# Side-chain replacements in an antibody Fv designed against an Aminobacter DUF982 protein

The target, a DUF982 domain-containing protein from Aminobacter (possibly one domain of it): MEFRPSIWVKEGDFAFFAIASVRDAIDFLDAWPSGKRNSFYYLAANSLQSAVAGAIEPAEARDVFEIFCRETGILVEAKMLD

The starting Fv, with heavy-chain and light-chain variable domains: VH: QVQLVQSGAEVKKPGSSVKVSCKASGGIVINQAISWVRQAPGQGLEWMGWIFLIFNTVNYAQKFQGRVIITADESSNTAYMELNSLKSEDTAVYYCAKHRLDYDSSRGLLSLTEMDIWGQGTMVTVSS VL: DIVLTQTPLSLPVSLGDQASISCRSSQSLVDSNGNTYLHWYLQKPGQSPKLLIYKASNRESGVPDRFSGSGSGTDFTLKISRVEAEDLGVYFCSQSTHDSPLTFGAGTKLELK

Structure prediction before any mutation:
């Protein structure tokens, strides 16, 4: 279940994650601090699970996950990586 | 191997600005994460910030936020650090340094780690 | 901010001595995956810093095997088994964890007695 293009997100100030698939996004959200899980978190998590179940396309889950990344301020735009 | 060559020494008055250049050779600046680090005479090292053009991202140490501007120009293969509102305590040698990039493919994690290549340093003297 | 405390600040030696430099961090520098973000630099007189040891224990290419780094968590050590004249200068530890700012120890000056 590939994301095209990958979504890049900040990991603190000195590192970046490449989120290249539904699985990668699920793994990223599973590590997200429980005290910081807001409505955008749950929308993204539910959309990713729906994509796993085949109820929606990976691209739709990607769009919801990207919104989570933007709203939490971790989204970065890669010029040359994807 | 990448080499970093910096602009020459500067003498400045308090309240003015300085812009130090850091030209990369043997590599392309857009592919580098470049930090700026300063060292006051006889003192230790102090990190000021970095730029990473692939992500179009800069990060500044809070101490310098609002006074420092770090940029890079792909066409000239050069990174820059501008420090505004200079004070006598800004007298220091200013270094650019590139980070090694560490990629953990199992996690998709790209990290800016140790600074493996340093420029030669640029002395900036702020005096009245 | 992560504070790195180096000891000693000055280390007088004779050539051929073993030297040991300590760096203590105010917070663990090991992430949940076991990666260690502690590095050592040498600044010789009149020169820029040069990378010596990265990630606590890895020698940078071209660094002689008389240099070794060890430690984990908050306590780190740089050792030189037999000090040579080219080893004189100031040694800095540095951390590059995922949070700003990147910080350095105050330095340890290795100098002749």
């Amino acid at each position: 279940m590939e994301f095209r293009p990958s979504i890049w997100v900040k990991e603190g100030d000195f590192a970046f994650f490449a989120i290249a698939s539904v699985r990668d996004a699920i793994d990223f959200l599973d590590a997200w601090p429980s005290g910081k899980r807001n409505s955008f978190y749950y929308l993204a998590a539910n959309s990713l699970q729906s994509a796993v179940a085949g109820a929606i396309e990976p691209a739709e889950a990607r769009d919801v996950f990207e919104i989570f990344c933007r709203e939490t301020g971790i989204l970065v735009e890669a010029k040359m990586l994807d | 191997q990448v080499q970093l060559v910096q602009s020459g020494a500067e003498v400045k008055k308090p309240g003015s600005s300085v812009k130090v250049s850091c030209k990369a050779s043997g590599g392309i600046v857009i592919n580098q994460a470049i930090s700026w680090v300063r060292q006051a005479p006889g003192q230790g090292l102090e990190w000021m910030g970095w730029i990473f053009l692939i992500f179009n991202t800069v990060n500044y140490a809070q101490k310098f936020q609002g006074r420092v501007i770090i940029t890079a120009d792909e066409s000239s293969n050069t990174a820059y650090m501008e420090l505004n509102s200079l004070k006598s305590e800004d007298t220091a040698v200013y270094y650019c340094a590139k980070h090694r990039l560490d990629y953990d493919s199992s996690r998709g994690l790209l990290s800016l780690t140790e600074m493996d290549i340093w420029g030669q340093g640029t002395m900036v003297t702020v005096s009245s | 901010d992560i504070v790195l405390t180096q000891t000693p600040l000055s280390l007088p030696v004779s050539l051929g001595d073993q030297a040991s430099i300590s760096c203590r961090s105010s917070q663990s520098l090991v992430d949940s995956n076991g990666n260690t973000y502690l590095h050592w630099y040498l600044q010789k007189p009149g020169q820029s810093p040069k990378l010596l040891i990265y990630k606590a224990s890895n020698r940078e290419s071209g660094v002689p095997d008389r240099f070794s780094g060890s430690g984990s968590g908050t306590d780190f050590t740089l050792k030189i088994s037999r000090v040579e004249a080219e080893d004189l200068g100031v040694y800095f530890c540095s951390q590059s964890t995922h949070d700003s700012p990147l910080t350095f120890g105050a330095g340890t000056k290795l100098e002749l007695k």

The site comprises target strand residues W8, E11 and A15 to A18, the loop bearing D13 and F14, and a C-terminal stretch from V76 onward. In the starting design, heavy-chain CDR-H3 forms backbone hydrogen bonds with target F14, F16 and A18. CDR-H2 reaches from D13 across F16 to the C-terminal stretch, while light-chain CDR-L3 meets the D13 loop.

Residues are numbered sequentially along each chain, not by an antibody scheme. All structures and binding effects here are computed rather than measured, and may be mistaken.

## 1. Heavy-chain L53D and G108K

Together, heavy-chain L53D and G108K outperform the starting design in silico. In CDR-H2, L53 only grazes target K79, whereas D53 forms a salt bridge with it. In CDR-H3, K108 keeps the glycine's backbone hydrogen bond to target A18, adds side-chain contact with A18 and D24, and pairs its charge with D24. Heavy-chain F55 loses contact with target A78.

Charge complementarity plausibly explains the gain, though the two contributions cannot be separated. This variant becomes the running best.

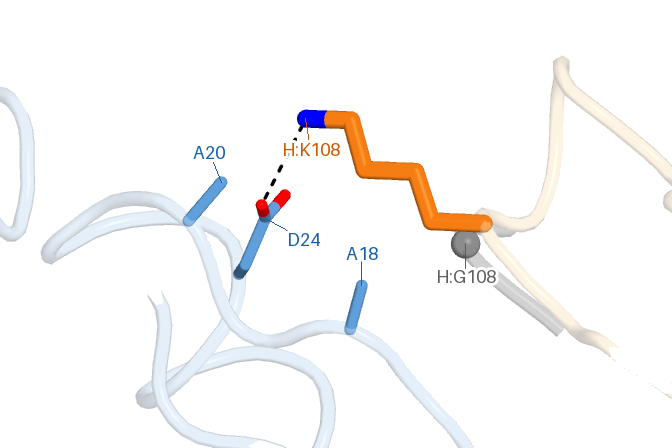
Heavy-chain G108K beside target A18, A20 and D24, with the old side chain gray, the new one orange and target residues blue. Throughout, dashed lines are the polar contacts of just the one model drawn; the text goes by what most predictions agree on, which may be fewer bonds.

## 2. Light-chain T97I and L102Y

With light-chain T97I and L102Y in CDR-L3, the variant scores far below the running best. Position 97 loses its marginal contact with target F14, while Y102 rests against F14 as leucine does. Heavy-chain L112 loses both its backbone hydrogen bond and its packing with F14, despite new contacts elsewhere with F14 and F16. The larger tyrosine may disturb the fit around F14, but neither replacement is tested alone.

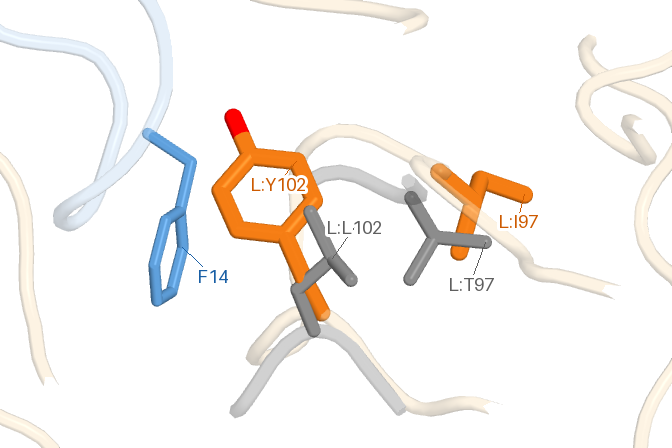
Light-chain L102Y and T97I near target F14, with the old binder superimposed on the new pose.

## 3. Light-chain D99Y

Light-chain D99Y is predicted to bind much more weakly than the running best. D99, in CDR-L3, lies close to the like-charged target D13, so a neutral residue might seem helpful. The tyrosine hardly contacts D13, however, and heavy-chain N59 no longer lies against that residue. These small changes do not explain so large a drop.

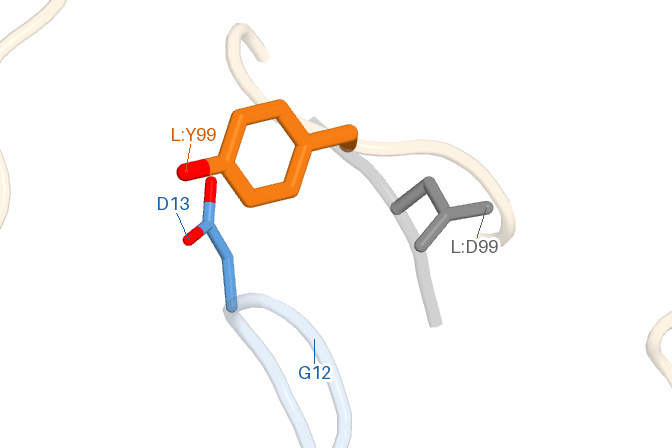
Light-chain D99Y next to target G12 and D13.

## 4. Heavy-chain L110N and light-chain D99G

Combining heavy-chain L110N with light-chain D99G gives a variant far inferior by the score. L110, in CDR-H3, lies against target W8 and hydrogen-bonds to F16 backbone to backbone. N110 does neither and merely brushes F14 and A15, while G99 only skims F14.

Heavy-chain K108 gains a salt bridge to target E11 but loses its bond to A18, and heavy-chain W50 and N59 lose theirs to the D13 backbone. The pattern suggests that CDR-H3 slips along the target strand.

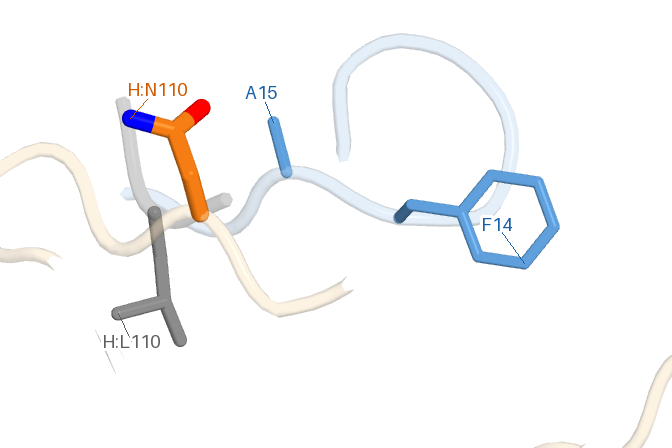
Heavy-chain L110N with target F14 and A15, the old binder overlaid on the new pose.

## 5. Heavy-chain F55Y and K108M

The heavy-chain pair F55Y and K108M underperforms in silico by a wide margin. F55, in CDR-H2, occupies a hydrophobic patch formed by target W8, F16 and V76, of which Y55 retains only V76. M108 keeps the backbone bond to target A18 and touches A18 and A20, but cannot form the salt bridge with D24. Either the added hydroxyl or the missing charge could be responsible.

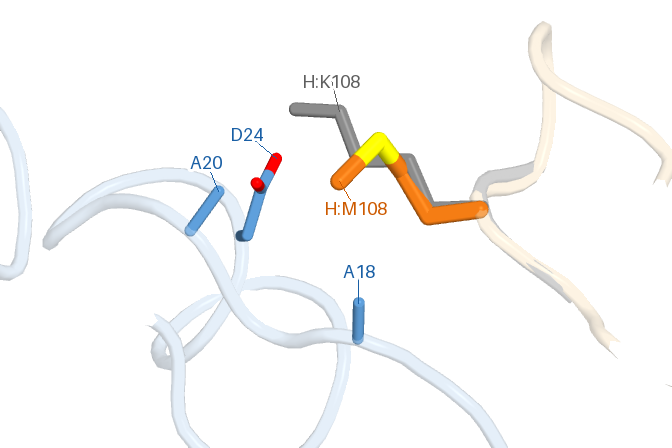
Heavy-chain K108M among target A18, A20 and D24.

## 6. Heavy-chain L109V and light-chain T97D

Heavy-chain L109V with light-chain T97D scores well below the running best. L109, in CDR-H3, spans target E11, A15 and F17, whereas the shorter valine reaches only F17. D97 stays at the fringe of target F14. Light-chain S100 also loses its backbone hydrogen bond to target D13, and heavy-chain N59 its packing there. Reduced coverage by residue 109 is a likely cost, although the new acid may contribute.

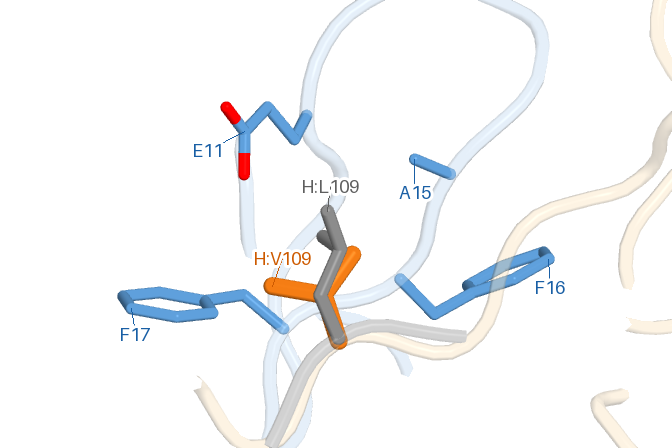
Heavy-chain L109V facing target E11, A15, F16 and F17.

## 7. Heavy-chain L109I and light-chain D31N

Much weaker binding is predicted for heavy-chain L109I with light-chain D31N. Position 31, in CDR-L1, has no stable target contact in either form. Like valine, I109 retains only target F17, and neighboring L110 loses contact with target W8. Isoleucine matches leucine in size but branches nearer the backbone, which suggests that shape matters here, although an indirect effect of D31N is not excluded.

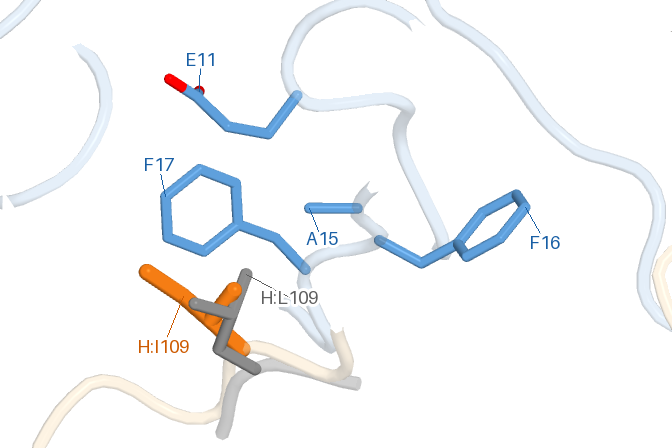
Heavy-chain L109I facing target E11, A15, F16 and F17.

## 8. Heavy-chain L109V and light-chain H98S

Paired with light-chain H98S, heavy-chain L109V is far inferior to the running best by the score. In the running best, H98 of CDR-L3 makes backbone hydrogen bonds with target D13 and F14, and L109 covers the adjoining E11, A15 and F17. Both side chains shrink, and no reliable binding arrangement is obtained, so individual contacts cannot be assessed.

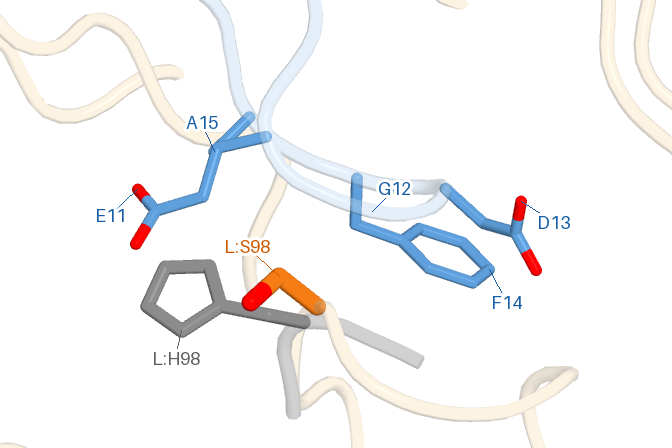
Light-chain H98S alongside target E11, G12, D13, F14 and A15.

## 9. Heavy-chain L110Q

On its own, heavy-chain L110Q strongly underperforms in silico. The complex can no longer be modelled with confidence, leaving the fate of leucine's contacts with target W8 and F16 unknown. Together with the asparagine variant, this suggests that a polar amide is a poor partner for the aromatic surface of W8.

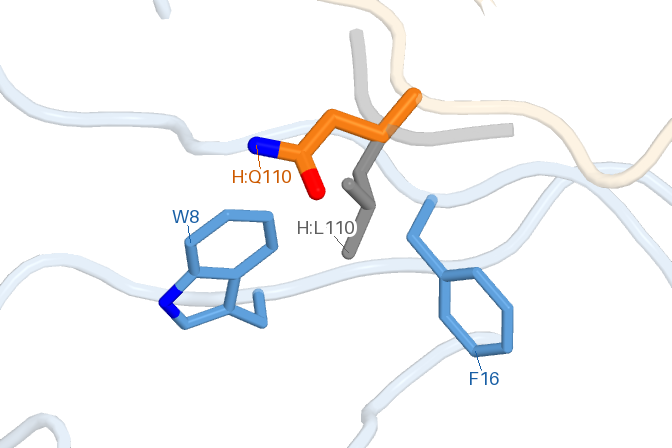
Heavy-chain L110Q near target W8 and F16.

## 10. Heavy-chain L109F

The single replacement heavy-chain L109F scores far below the running best. Phenylalanine keeps target A15 and F17 but loses E11. Heavy-chain F55 and S111 gain contact with target A78 and A15 respectively, yet heavy-chain W50 and N59 both lose their hydrogen bonds to the D13 backbone. The ring may shift the target loop, and like valine and isoleucine it fails to reproduce leucine's coverage.

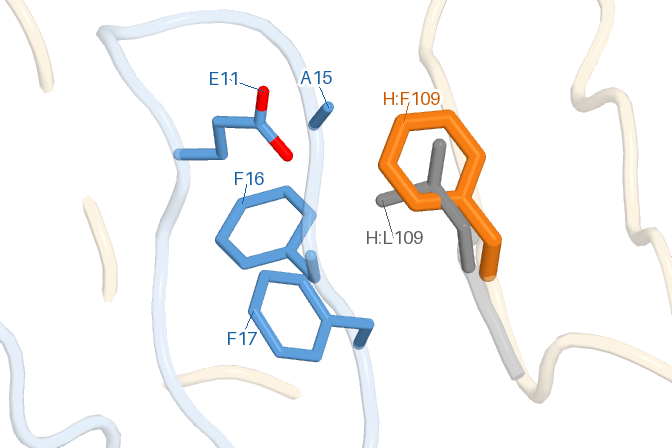
Heavy-chain L109F facing target E11, A15, F16 and F17.

## 11. Heavy-chain N56D and L110F

A variant carrying heavy-chain N56D and L110F is predicted to bind far more weakly. In the running best, N56 of CDR-H2 lies against target K79, and L110 against W8. An acid beside lysine and a ring beside tryptophan both look chemically reasonable, but the variant yields no dependable pose. Contacts therefore cannot show which replacement is responsible.

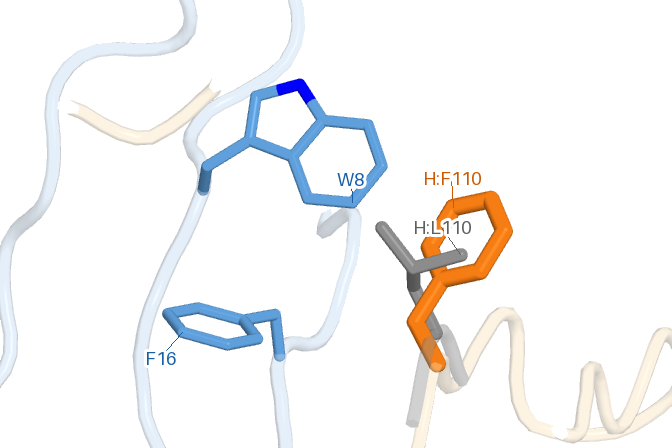
Heavy-chain L110F near target W8 and F16.

## 12. Heavy-chain K108Y and L110W

Heavy-chain K108Y plus L110W is markedly inferior by the score. Both residues keep their backbone bonds, to target A18 and F16 respectively, and W110 still contacts W8. Y108 touches target D24 but cannot form a salt bridge. Farther away, heavy-chain W50 and N59 lose their bonds to the D13 backbone. The added bulk may thus be accommodated locally at the expense of the D13 loop.

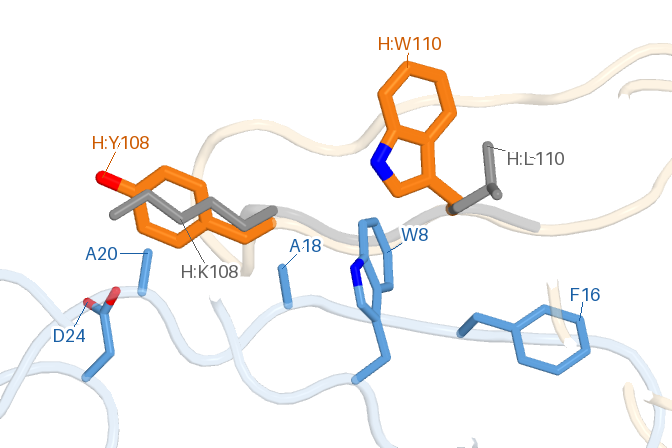
Heavy-chain K108Y and L110W with target W8, F16, A18, A20 and D24.

## 13. Heavy-chain F55M and light-chain D99E

Heavy-chain F55M with light-chain D99E is predicted to bind more tightly than the running best. M55 preserves contact with target W8, F16 and V76. E99 remains acidic but only skirts target D13 and F14, without the close like-charge approach of aspartate. Heavy-chain N56 gains a hydrogen bond to the backbone of target E77, and heavy-chain T57 now meets F16.

Flexible methionine may settle better into the patch, and glutamate may ease repulsion, although variant 3 shows that removing the repulsion is not sufficient. Neither can be credited alone, and both are carried forward.

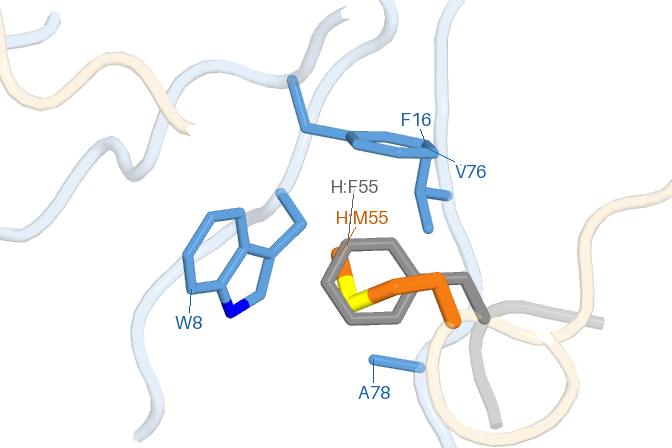
Heavy-chain F55M amid target W8, F16, V76 and A78.

## 14. Heavy-chain M55Q and N59I

Introducing heavy-chain M55Q and N59I gives a variant that scores below the new running best. Q55 reaches the same target residues, W8, F16 and V76, but places an amide in a hydrophobic patch. I59, in CDR-H2, still touches target D13, yet its side chain cannot hydrogen-bond to that backbone. Either mismatch could outweigh the new contact between light-chain S100 and target F14.

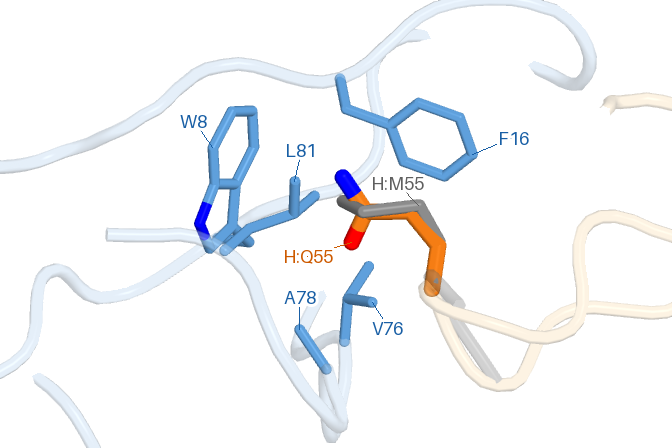
Heavy-chain M55Q amid target W8, F16, V76, A78 and L81.

## 15. Light-chain H98P

Light-chain H98P underperforms heavily in silico. Proline keeps the backbone bond to target D13 and the contact with A15, and adds a backbone bond to F14. Two residues along, however, light-chain S100 loses its hydrogen bonds and packing with D13. Proline's restricted backbone probably reshapes CDR-L3, at a cost greater than the local gain.

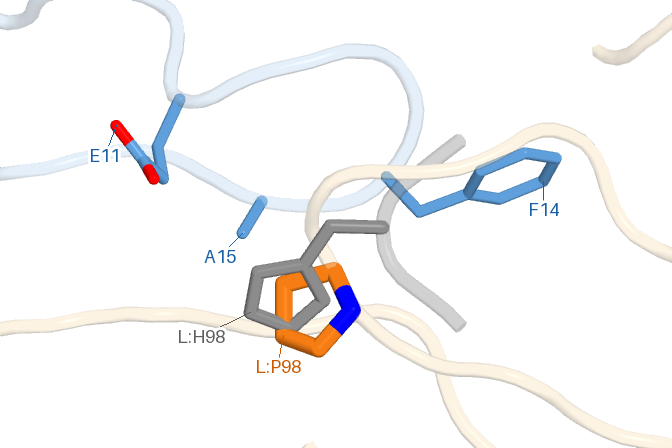
Light-chain H98P alongside target E11, F14 and A15.

## 16. Light-chain S96N

By the score, light-chain S96N is superior to the running best. S96, in CDR-L3, makes no consistent target contact, whereas the longer asparagine reaches target F14. Light-chain H98 loses contact with target A15. Fuller enclosure of the F14 ring is the likely benefit of this lone replacement, which joins the running best.

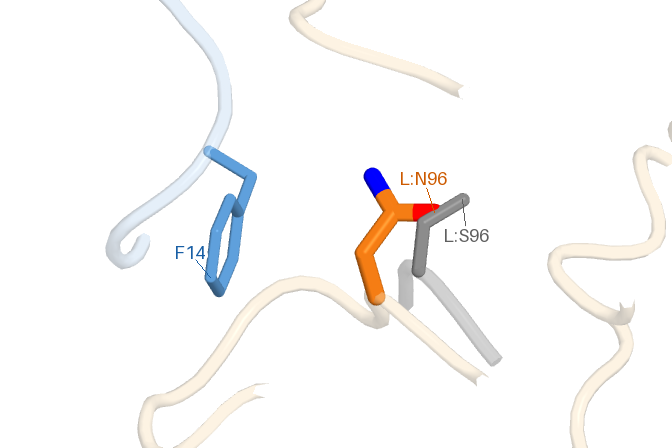
Light-chain S96N beside target F14.

## 17. Heavy-chain L110Y and light-chain H98L

Heavy-chain L110Y together with light-chain H98L is predicted to bind more weakly than the running best. Y110 retains the contact with target W8 and the backbone bond to F16. L98 keeps the backbone bond to target D13, adds one to F14, and touches E11 and A15. Heavy-chain L109 gains contact with target F16, while heavy-chain K108 loses its packing against A18. The contacts, which mostly increase, do not account for the decline.

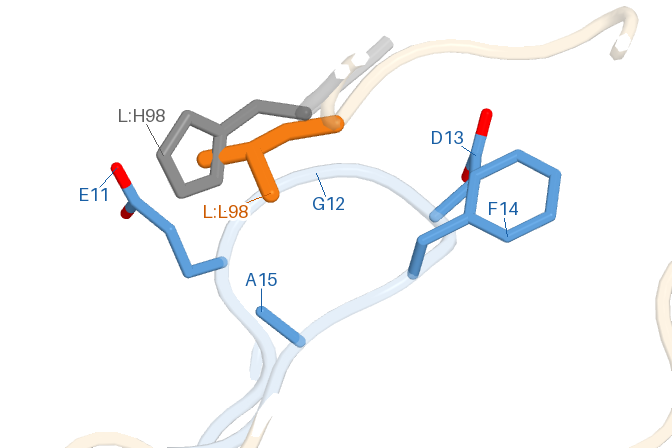
Light-chain H98L alongside target E11, G12, D13, F14 and A15.

## The resulting design

Variant 16 is the best overall, carrying heavy-chain L53D, F55M and G108K with light-chain S96N and D99E. It scores far above the starting design, and its interface is predicted with confidence.

Its sequences are: VH: QVQLVQSGAEVKKPGSSVKVSCKASGGIVINQAISWVRQAPGQGLEWMGWIFDIMNTVNYAQKFQGRVIITADESSNTAYMELNSLKSEDTAVYYCAKHRLDYDSSRKLLSLTEMDIWGQGTMVTVSS VL: DIVLTQTPLSLPVSLGDQASISCRSSQSLVDSNGNTYLHWYLQKPGQSPKLLIYKASNRESGVPDRFSGSGSGTDFTLKISRVEAEDLGVYFCSQNTHESPLTFGAGTKLELK

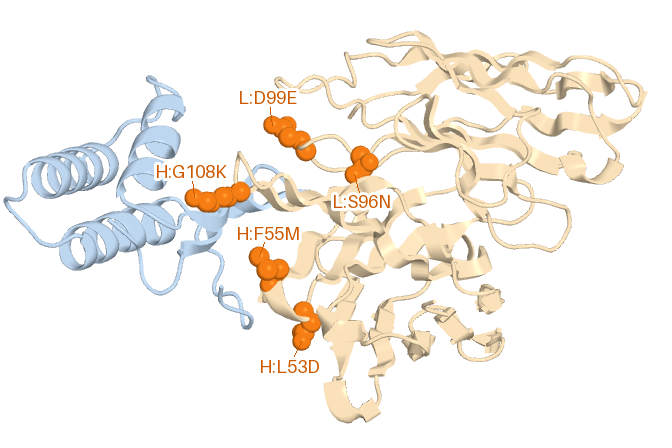
The whole final complex, with the target pale blue, the binder pale orange and side chains that differ from the start as orange spheres.

## What the predictions favor

The predictions favor a CDR-H3 that holds the target strand through backbone bonds from heavy-chain positions 108, 110 and 112 to A18, F16 and F14. Leucine is preferred at heavy-chain 109, across target E11, A15 and F17, and at 110, against W8. Every variant altering either leucine scores lower, including those with β-branched or aromatic residues at 109 and amide or aromatic residues at 110, though many carry a second replacement.

Target F14 is best enclosed, here by heavy-chain W47, W50 and L112 and light-chain N96 and L102. Target D13 calls for hydrogen bonds from heavy-chain W50 and N59 and light-chain H98 and S100. The W8, F16 and V76 patch appears to suit a nonpolar methionine or phenylalanine at heavy-chain 55. At the edges, the favored design offers complementary charges, heavy-chain D53 for target K79 and K108 for D24.

The predictions disfavor proline at light-chain 98, tyrosine at light-chain 99, and replacements that add local contact while loosening the hydrogen bonds around target D13.